# Interface substitutions in a nanobody against a Bacillota DUF1934 protein

The starting design is a 116-residue nanobody (VHH) modelled against strands and loops of a DUF1934 domain-containing protein from Bacillota. All structures and binding effects described here come from computation, and none has been measured.

Target sequence: MTQFIVLKDKISDQKIYEGEGTISFEGKEKKKIAFHDKQASYIYKLYKDHCEIISESEMKVCLSLYPCQKGAGTIETPFGVIDVTTQTQKYEISEYLIELAYTLSLQGDEQLFHFGLELIEKE

Starting design: EVQLVESGGGLVQPGRSLTLSCAASGFTRKINAMGWYRQAPGKQRELVAAITKVSTYYADSVKGRFTISRDNAKNSIYLQMNSLRPEDTALYYCAAFVIRDRLVYWGQGTQVTVSS

This is the structural model for those sequences.
Amino acid sequence: MTQFIVLKDKISDQKIYEGEGTISFEGKEKKKIAFHDKQASYIYKLYKDHCEIISESEMKVCLSLYPCQKGAGTIETPFGVIDVTTQTQKYEISEYLIELAYTLSLQGDEQLFHFGLELIEKE
Amino acid sequence: EVQLVESGGGLVQPGRSLTLSCAASGFTRKINAMGWYRQAPGKQRELVAAITKVSTYYADSVKGRFTISRDNAKNSIYLQMNSLRPEDTALYYCAAFVIRDRLVYWGQGTQVTVSS
């Protein structure tokens, strides 16, 4: 099924995506949200105890986020594949909002990310 | 506005040297890696050299001849190209990887022509 969705970078207060998204289910508790524009595609996979975020443009980012433990990921870049780890600070999943804040550790650097994904009923 | 501006290209004789520069401006986010690509007419773009906080990379075809370096204070990278050959002739692009933006940024390129 489709819904209108808004992905927002909560740190810069900027909308990253606004438009249609596809929502599908794999079993009762596995929800998948997919959306794309000309520049990038995004997939959020919501599991019972963690989530996965997959985005792809000129680079492919795959992250696993856990509310209470360290997660992992990879970034495929034109400069090679980089392994990363994640530490989640905010993990809020509801029917209409996915809000995730996490620190990503990348080659000795740490960066904070904070995104809100809103699922908005059409009409 | 985010910009990558290359400079230092030109026409040189085989065996000579050039230094390319790339200045990054307008970035409000950390740049996680920078590098140089090149594209010769009729060929695909290829990675020449890259630099991160902890490492450097060189294509096999340029190892021992090219050196990438970074000036963090100026947010700039350089490519020292020694012992230039005709097959190094290409449009050289600066690229910057910013994970927070989920993007790789590209410059417009600077031409290097190696000919007698």

Residues are numbered sequentially along each chain, without an antibody numbering scheme. The binder gathers A33, Y37, L47, A50 and F97 around target F79, while its Y37 and V104 rest against target P78. At a second loop, binder K30 and K53 form salt bridges with target D109, and binder V54 meets target Q107. CDR3 also reaches target I75, L112 and F113 through I99 and R100. Each variant is built on, and compared with, the current lead, initially the starting design.

## Around target F79 and its flanking loops

The first variant combines A33N in CDR1 with A50V in CDR2, and modelled binding drops. Both alanines lie against target F79 in the starting design. The variant cannot be placed reliably on the target, so its contacts are unknown. A polar amide or extra bulk beside the ring may be unfavorable, but neither substitution can be blamed alone.

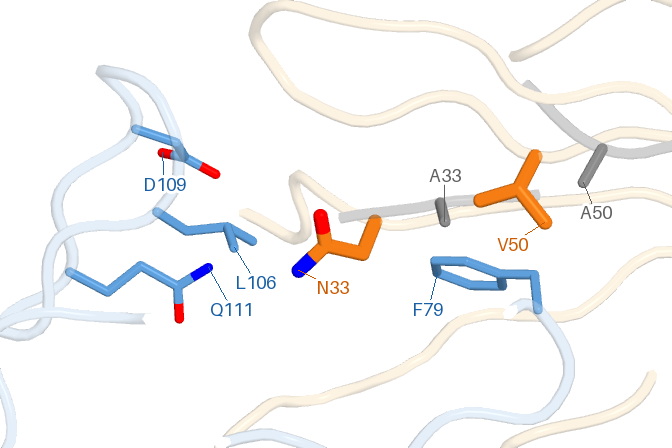
A33N and A50V with target F79, L106, D109 and Q111, showing old side chains in gray, new ones in orange and target residues in blue. Only one of the repeated predictions is pictured each time, with dashes for its possible hydrogen bonds; the text goes by what most predictions agree on, which may be fewer bonds.

In this model, F97L in CDR3 appears to leave the nanobody better at binding. Phenylalanine contacts target M59, I75, T77 and F79, and leucine keeps all but I75. Binder I99 also loses contact with target F113. Added contact therefore does not explain the gain, although a smaller, flexible hydrophobe may fit more comfortably. F97L is carried forward.

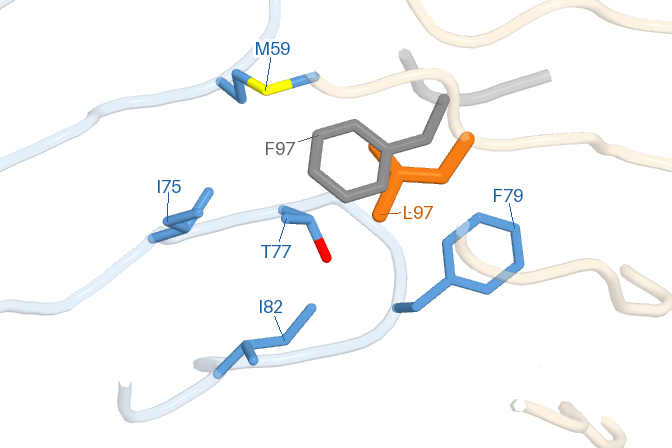
F97L with target M59, I75, T77, F79 and I82.

The prediction for K30R with A50S is that binding stays about level. In the current lead, K30 has no persistent target contact and A50 only grazes target F79. Arginine brushes target Q111, while serine makes no lasting contact. Little is exchanged at either position, and neither substitution is kept.

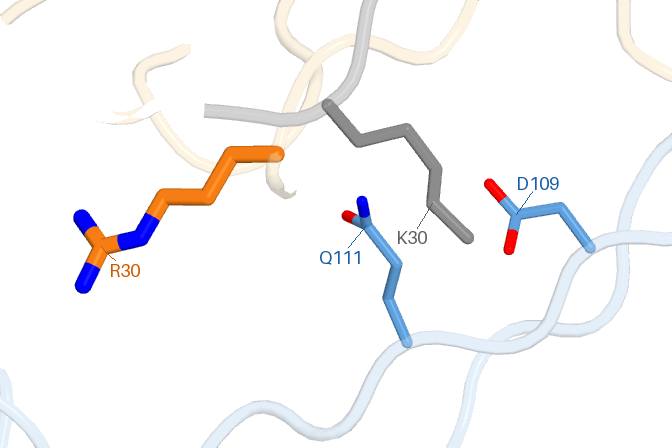
K30R with target D109 and Q111.

According to the structural model, A96Y with L103K in CDR3 increases binding. Before and after, position 96 only skims target F79, and position 103 skims target E58 and M59. Binder Y37 loses its packing against target F79. Lysine could complement the acidic target E58, but the contacts neither explain the gain nor separate the substitutions. Both join the current lead.

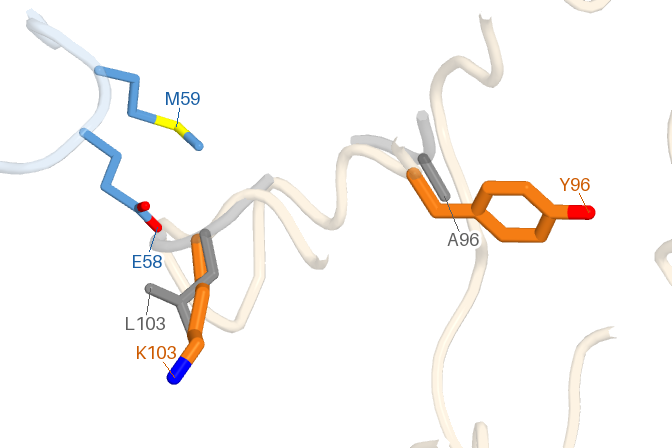
L103K and A96Y with target E58 and M59.

In the computational screen, K30D with N32F in CDR1 is predicted to leave binding essentially unchanged. Phenylalanine packs against target I82, L106 and Q107, where asparagine makes only glancing contacts. Aspartate, however, replaces a salt bridge to target D109 with a nearby like charge. Better packing and repulsion may cancel, and the pair is set aside.

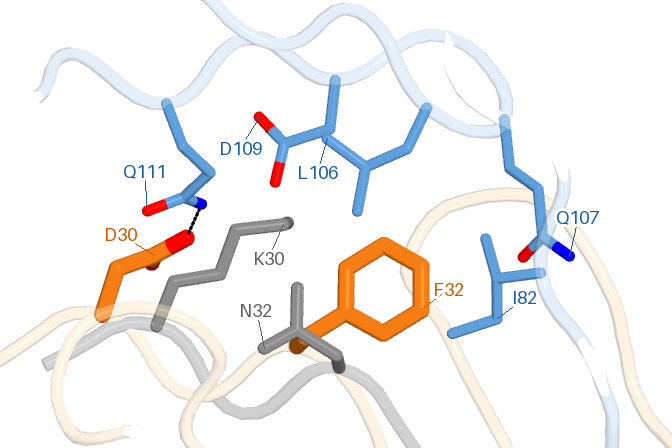
N32F and K30D with target I82, L106, Q107, D109 and Q111.

With L97N, binding falls in the model. Asparagine still meets target T77 and F79 but loses leucine's contact with target M59, which binder R102 now touches. An amide is probably costly to bury in this largely nonpolar patch. Leucine stays.

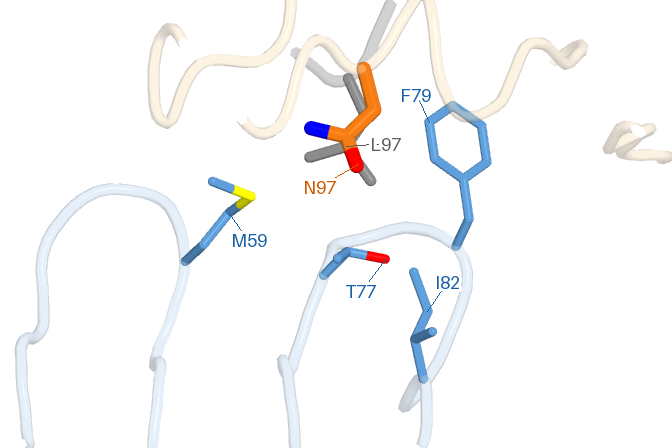
L97N with target M59, T77, F79 and I82.

As modelled, A33I in CDR1 appears to make a far better binder. Alanine reaches only target F79, whereas isoleucine spans target F79, I82 and L106, plausibly filling a hydrophobic space between them. Binder N32 and T52 gain hydrogen bonds to target D109 and Q107, respectively. Binder K53 gives up its salt bridge with target D109 and settles against target G108. A33I enters the current lead.

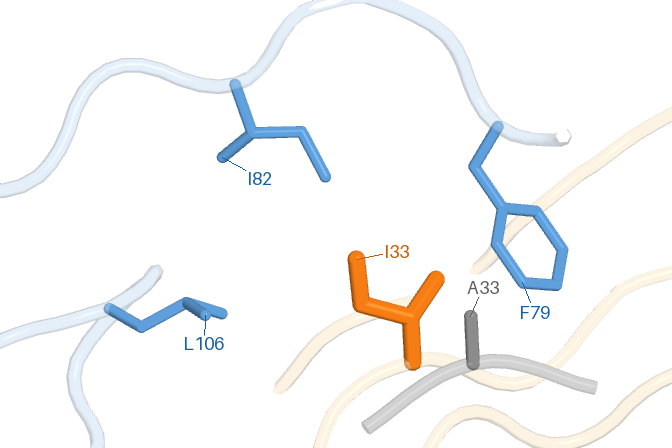
A33I with target F79, I82 and L106.

## Along the target segment from L106 to F113

For T52I in CDR2, the computed call is that binding is down. Isoleucine contacts target L106 and Q107 but cannot make threonine's hydrogen bond to Q107. Binder I33 loses target L106, and binder N32 switches its hydrogen bond from target D109 to Q111. These changes seem to outweigh a new salt bridge between binder R100 and target D9, and T52 is retained.

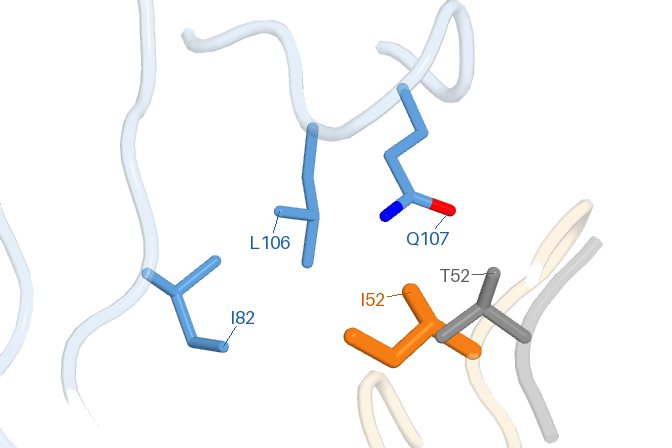
T52I with target I82, L106 and Q107.

The structural model indicates that L97I with R100N greatly decreases binding. Isoleucine keeps target T77 and F79 but loses M59. Asparagine bonds to target Q111, abandoning arginine's hydrogen bond to the target L112 backbone and its packing against F113. Either substitution could be responsible, and neither is adopted.

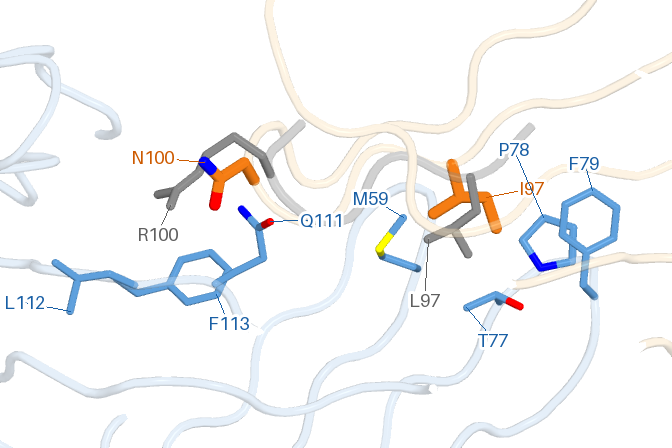
L97I and R100N with target M59, T77, F79, Q111, L112 and F113.

The screen predicts that I31N in CDR1 weakens binding sharply. Both side chains make only marginal contact with target D109, so direct contacts do not explain the result. Elsewhere, binder A50 loses target F79 while binder Y37 regains it. Isoleucine may support the shape of CDR1, and it remains in place.

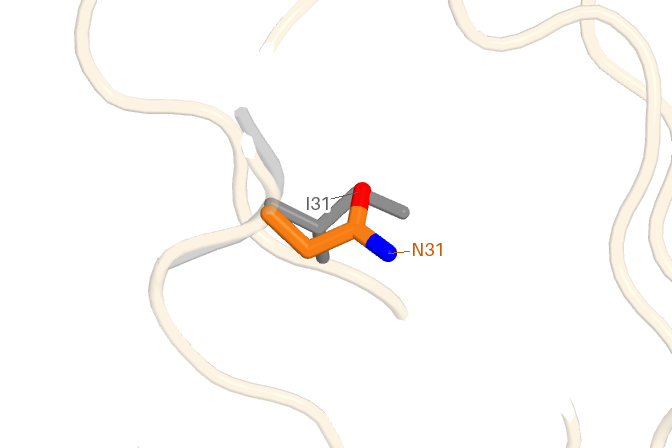
I31N, with no target residue near enough to be drawn.

## The face over target P78 and F79

The next variant carries V104W in CDR3, and modelled binding drops steeply. Tryptophan preserves valine's backbone hydrogen bond to target E58 and its packing against P78, and also reaches F79. However, binder Y37 loses its hydrogen bond to the target P78 backbone, and binder I33 loses target L106. The large ring probably disturbs the surrounding fit, so valine stays.

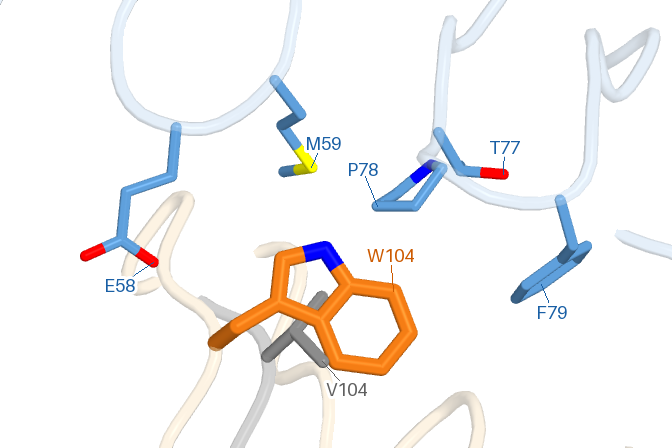
V104W with target E58, M59, T77, P78 and F79.

In this model, G35L in CDR1 with S55A in CDR2 appears to make a poorer binder. Leucine presses against target F79, which glycine scarcely reaches, but binder I33, Y37 and A95 lose contact with target I82, P78 and F79, respectively. Alanine removes serine's hydrogen bond to target Q107. Crowding, the missing hydroxyl or both may be responsible, and the pair is dropped.

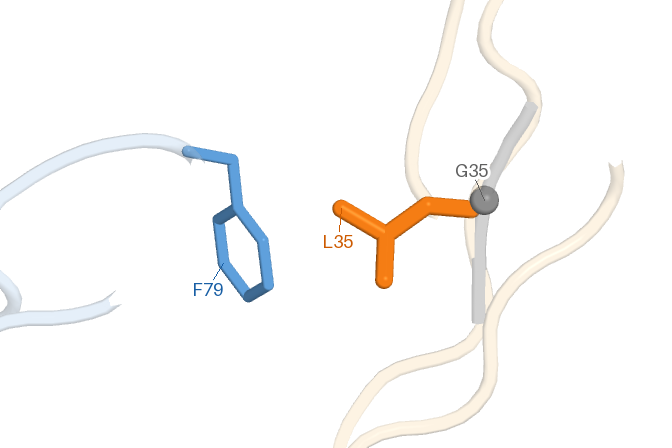
G35L with target F79.

The prediction for A95W in CDR3 is that binding is far down. Both residues contact target F79, but with tryptophan present, binder L97 loses that ring and binder I33 loses target I82. The current lead's salt bridge from binder K103 to target E58 also disappears. The indole seems to displace useful neighbors, and alanine is kept.

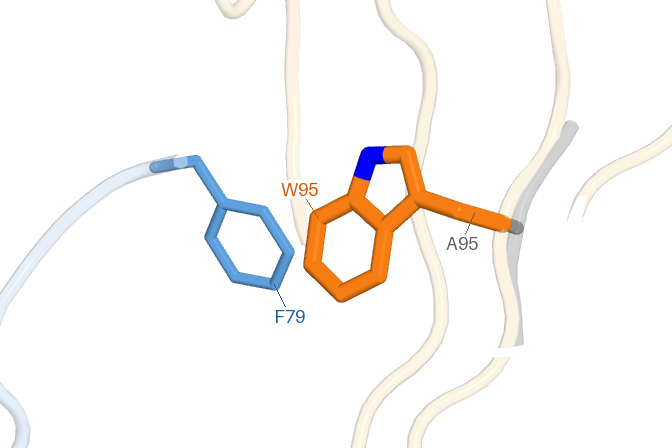
A95W with target F79.

## The target strands and the Q107 loop

According to the structural model, I99V in CDR3 leaves binding largely unaffected. Isoleucine touches target I75, L106 and F113, while the shorter valine keeps only I75. Binder R102 trades target S55 and V61 for a hydrogen bond to target Y42, and binder N32 gains one to target Q111. The lost packing may be dispensable or compensated. The current lead keeps I99.

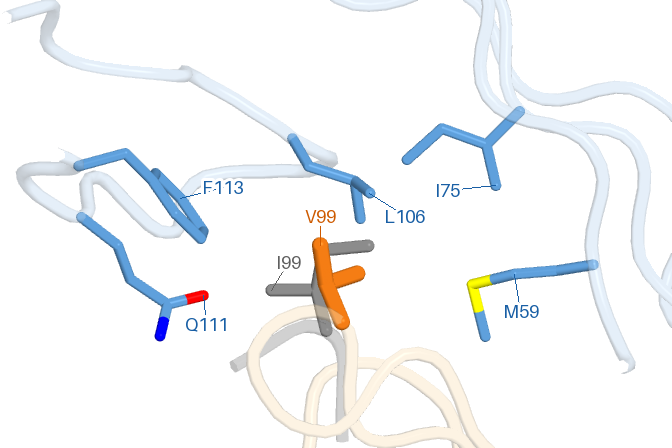
I99V with target M59, I75, L106, Q111 and F113.

In the computational screen, V54T in CDR2 is predicted to weaken binding. Threonine keeps valine's packing against target Q107 and adds a hydrogen bond to its backbone. Meanwhile, binder S55 loses its own bond to that glutamine, and binder R102 leaves target V61. The new bond may cost more than it contributes, and V54T is not kept.

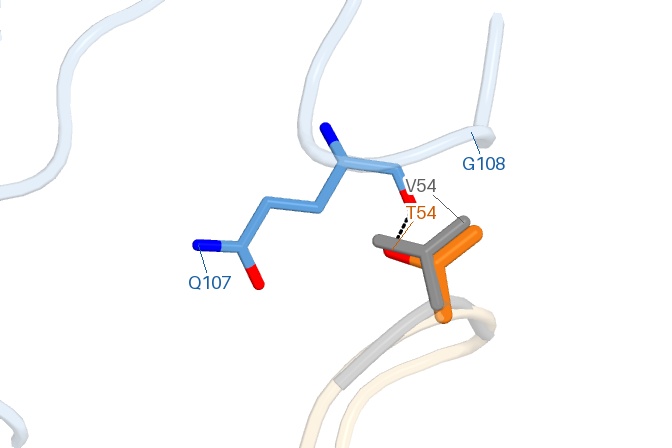
V54T with target Q107 and G108.

With R100F in CDR3, binding falls sharply in the model. Phenylalanine contacts target L104, L106, D109, E110, Q111 and F113 but lacks arginine's hydrogen bond to the target L112 backbone. Binder N32 and T52 lose their bonds to target D109 and Q107, and binder I33 loses target L106. Broad packing apparently cannot replace these interactions, so arginine stays.

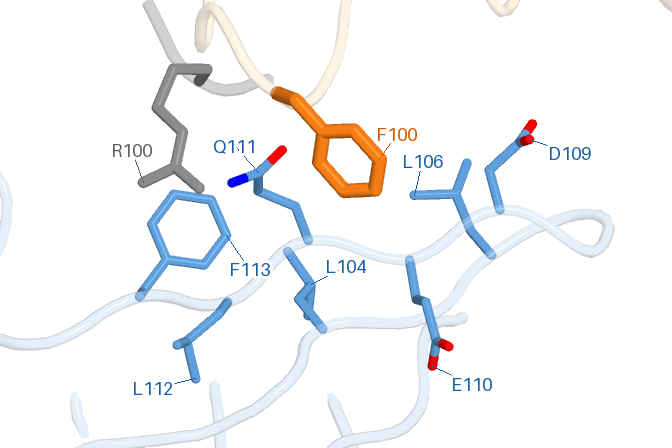
R100F with target L104, L106, D109, E110, Q111, L112 and F113.

## The interface as a whole

The best design overall carries A33I, A96Y, F97L and L103K. It is predicted to bind far better than the starting design, and its interface is modelled with confidence.

Final design: EVQLVESGGGLVQPGRSLTLSCAASGFTRKINIMGWYRQAPGKQRELVAAITKVSTYYADSVKGRFTISRDNAKNSIYLQMNSLRPEDTALYYCAYLVIRDRKVYWGQGTQVTVSS

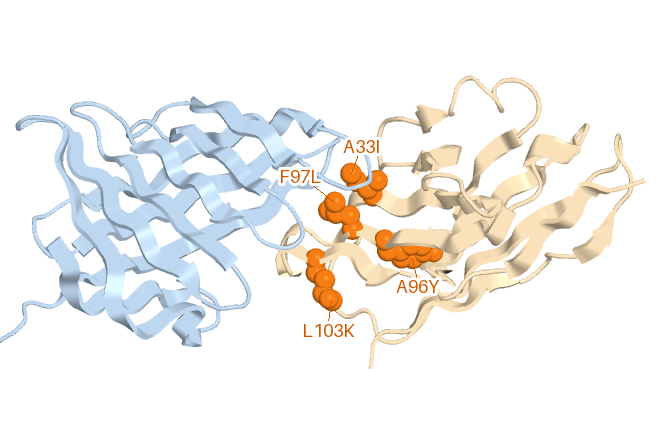
The whole final complex, with the target in pale blue, the binder in pale orange and side chains that differ from the start as orange spheres.

The predictions favor medium-sized aliphatic side chains around target F79, above all isoleucine at binder position 33, followed by leucine at 97. Binder Y37, L47, A50, A95, V104 and W106 complete the surface over target P78 and F79. Tryptophan at 95 or 104 and asparagine at 97 are disfavored.

Around this hydrophobic center, the predictions favor keeping specific polar contacts: binder T52 and S55 with target Q107, binder K30 and N32 with target D109, and binder R100 with the target L112 backbone. Among these, single substitutions directly support only T52 and R100. Binder Y96 and K103 are favored as a pair, with the lysine meeting target E58. Position 31 prefers isoleucine to asparagine despite minimal contact, 54 prefers valine to threonine, and 99 accepts isoleucine or valine. Overall, the predictions argue against added bulk or new hydrogen bonds that come at the expense of neighboring contacts.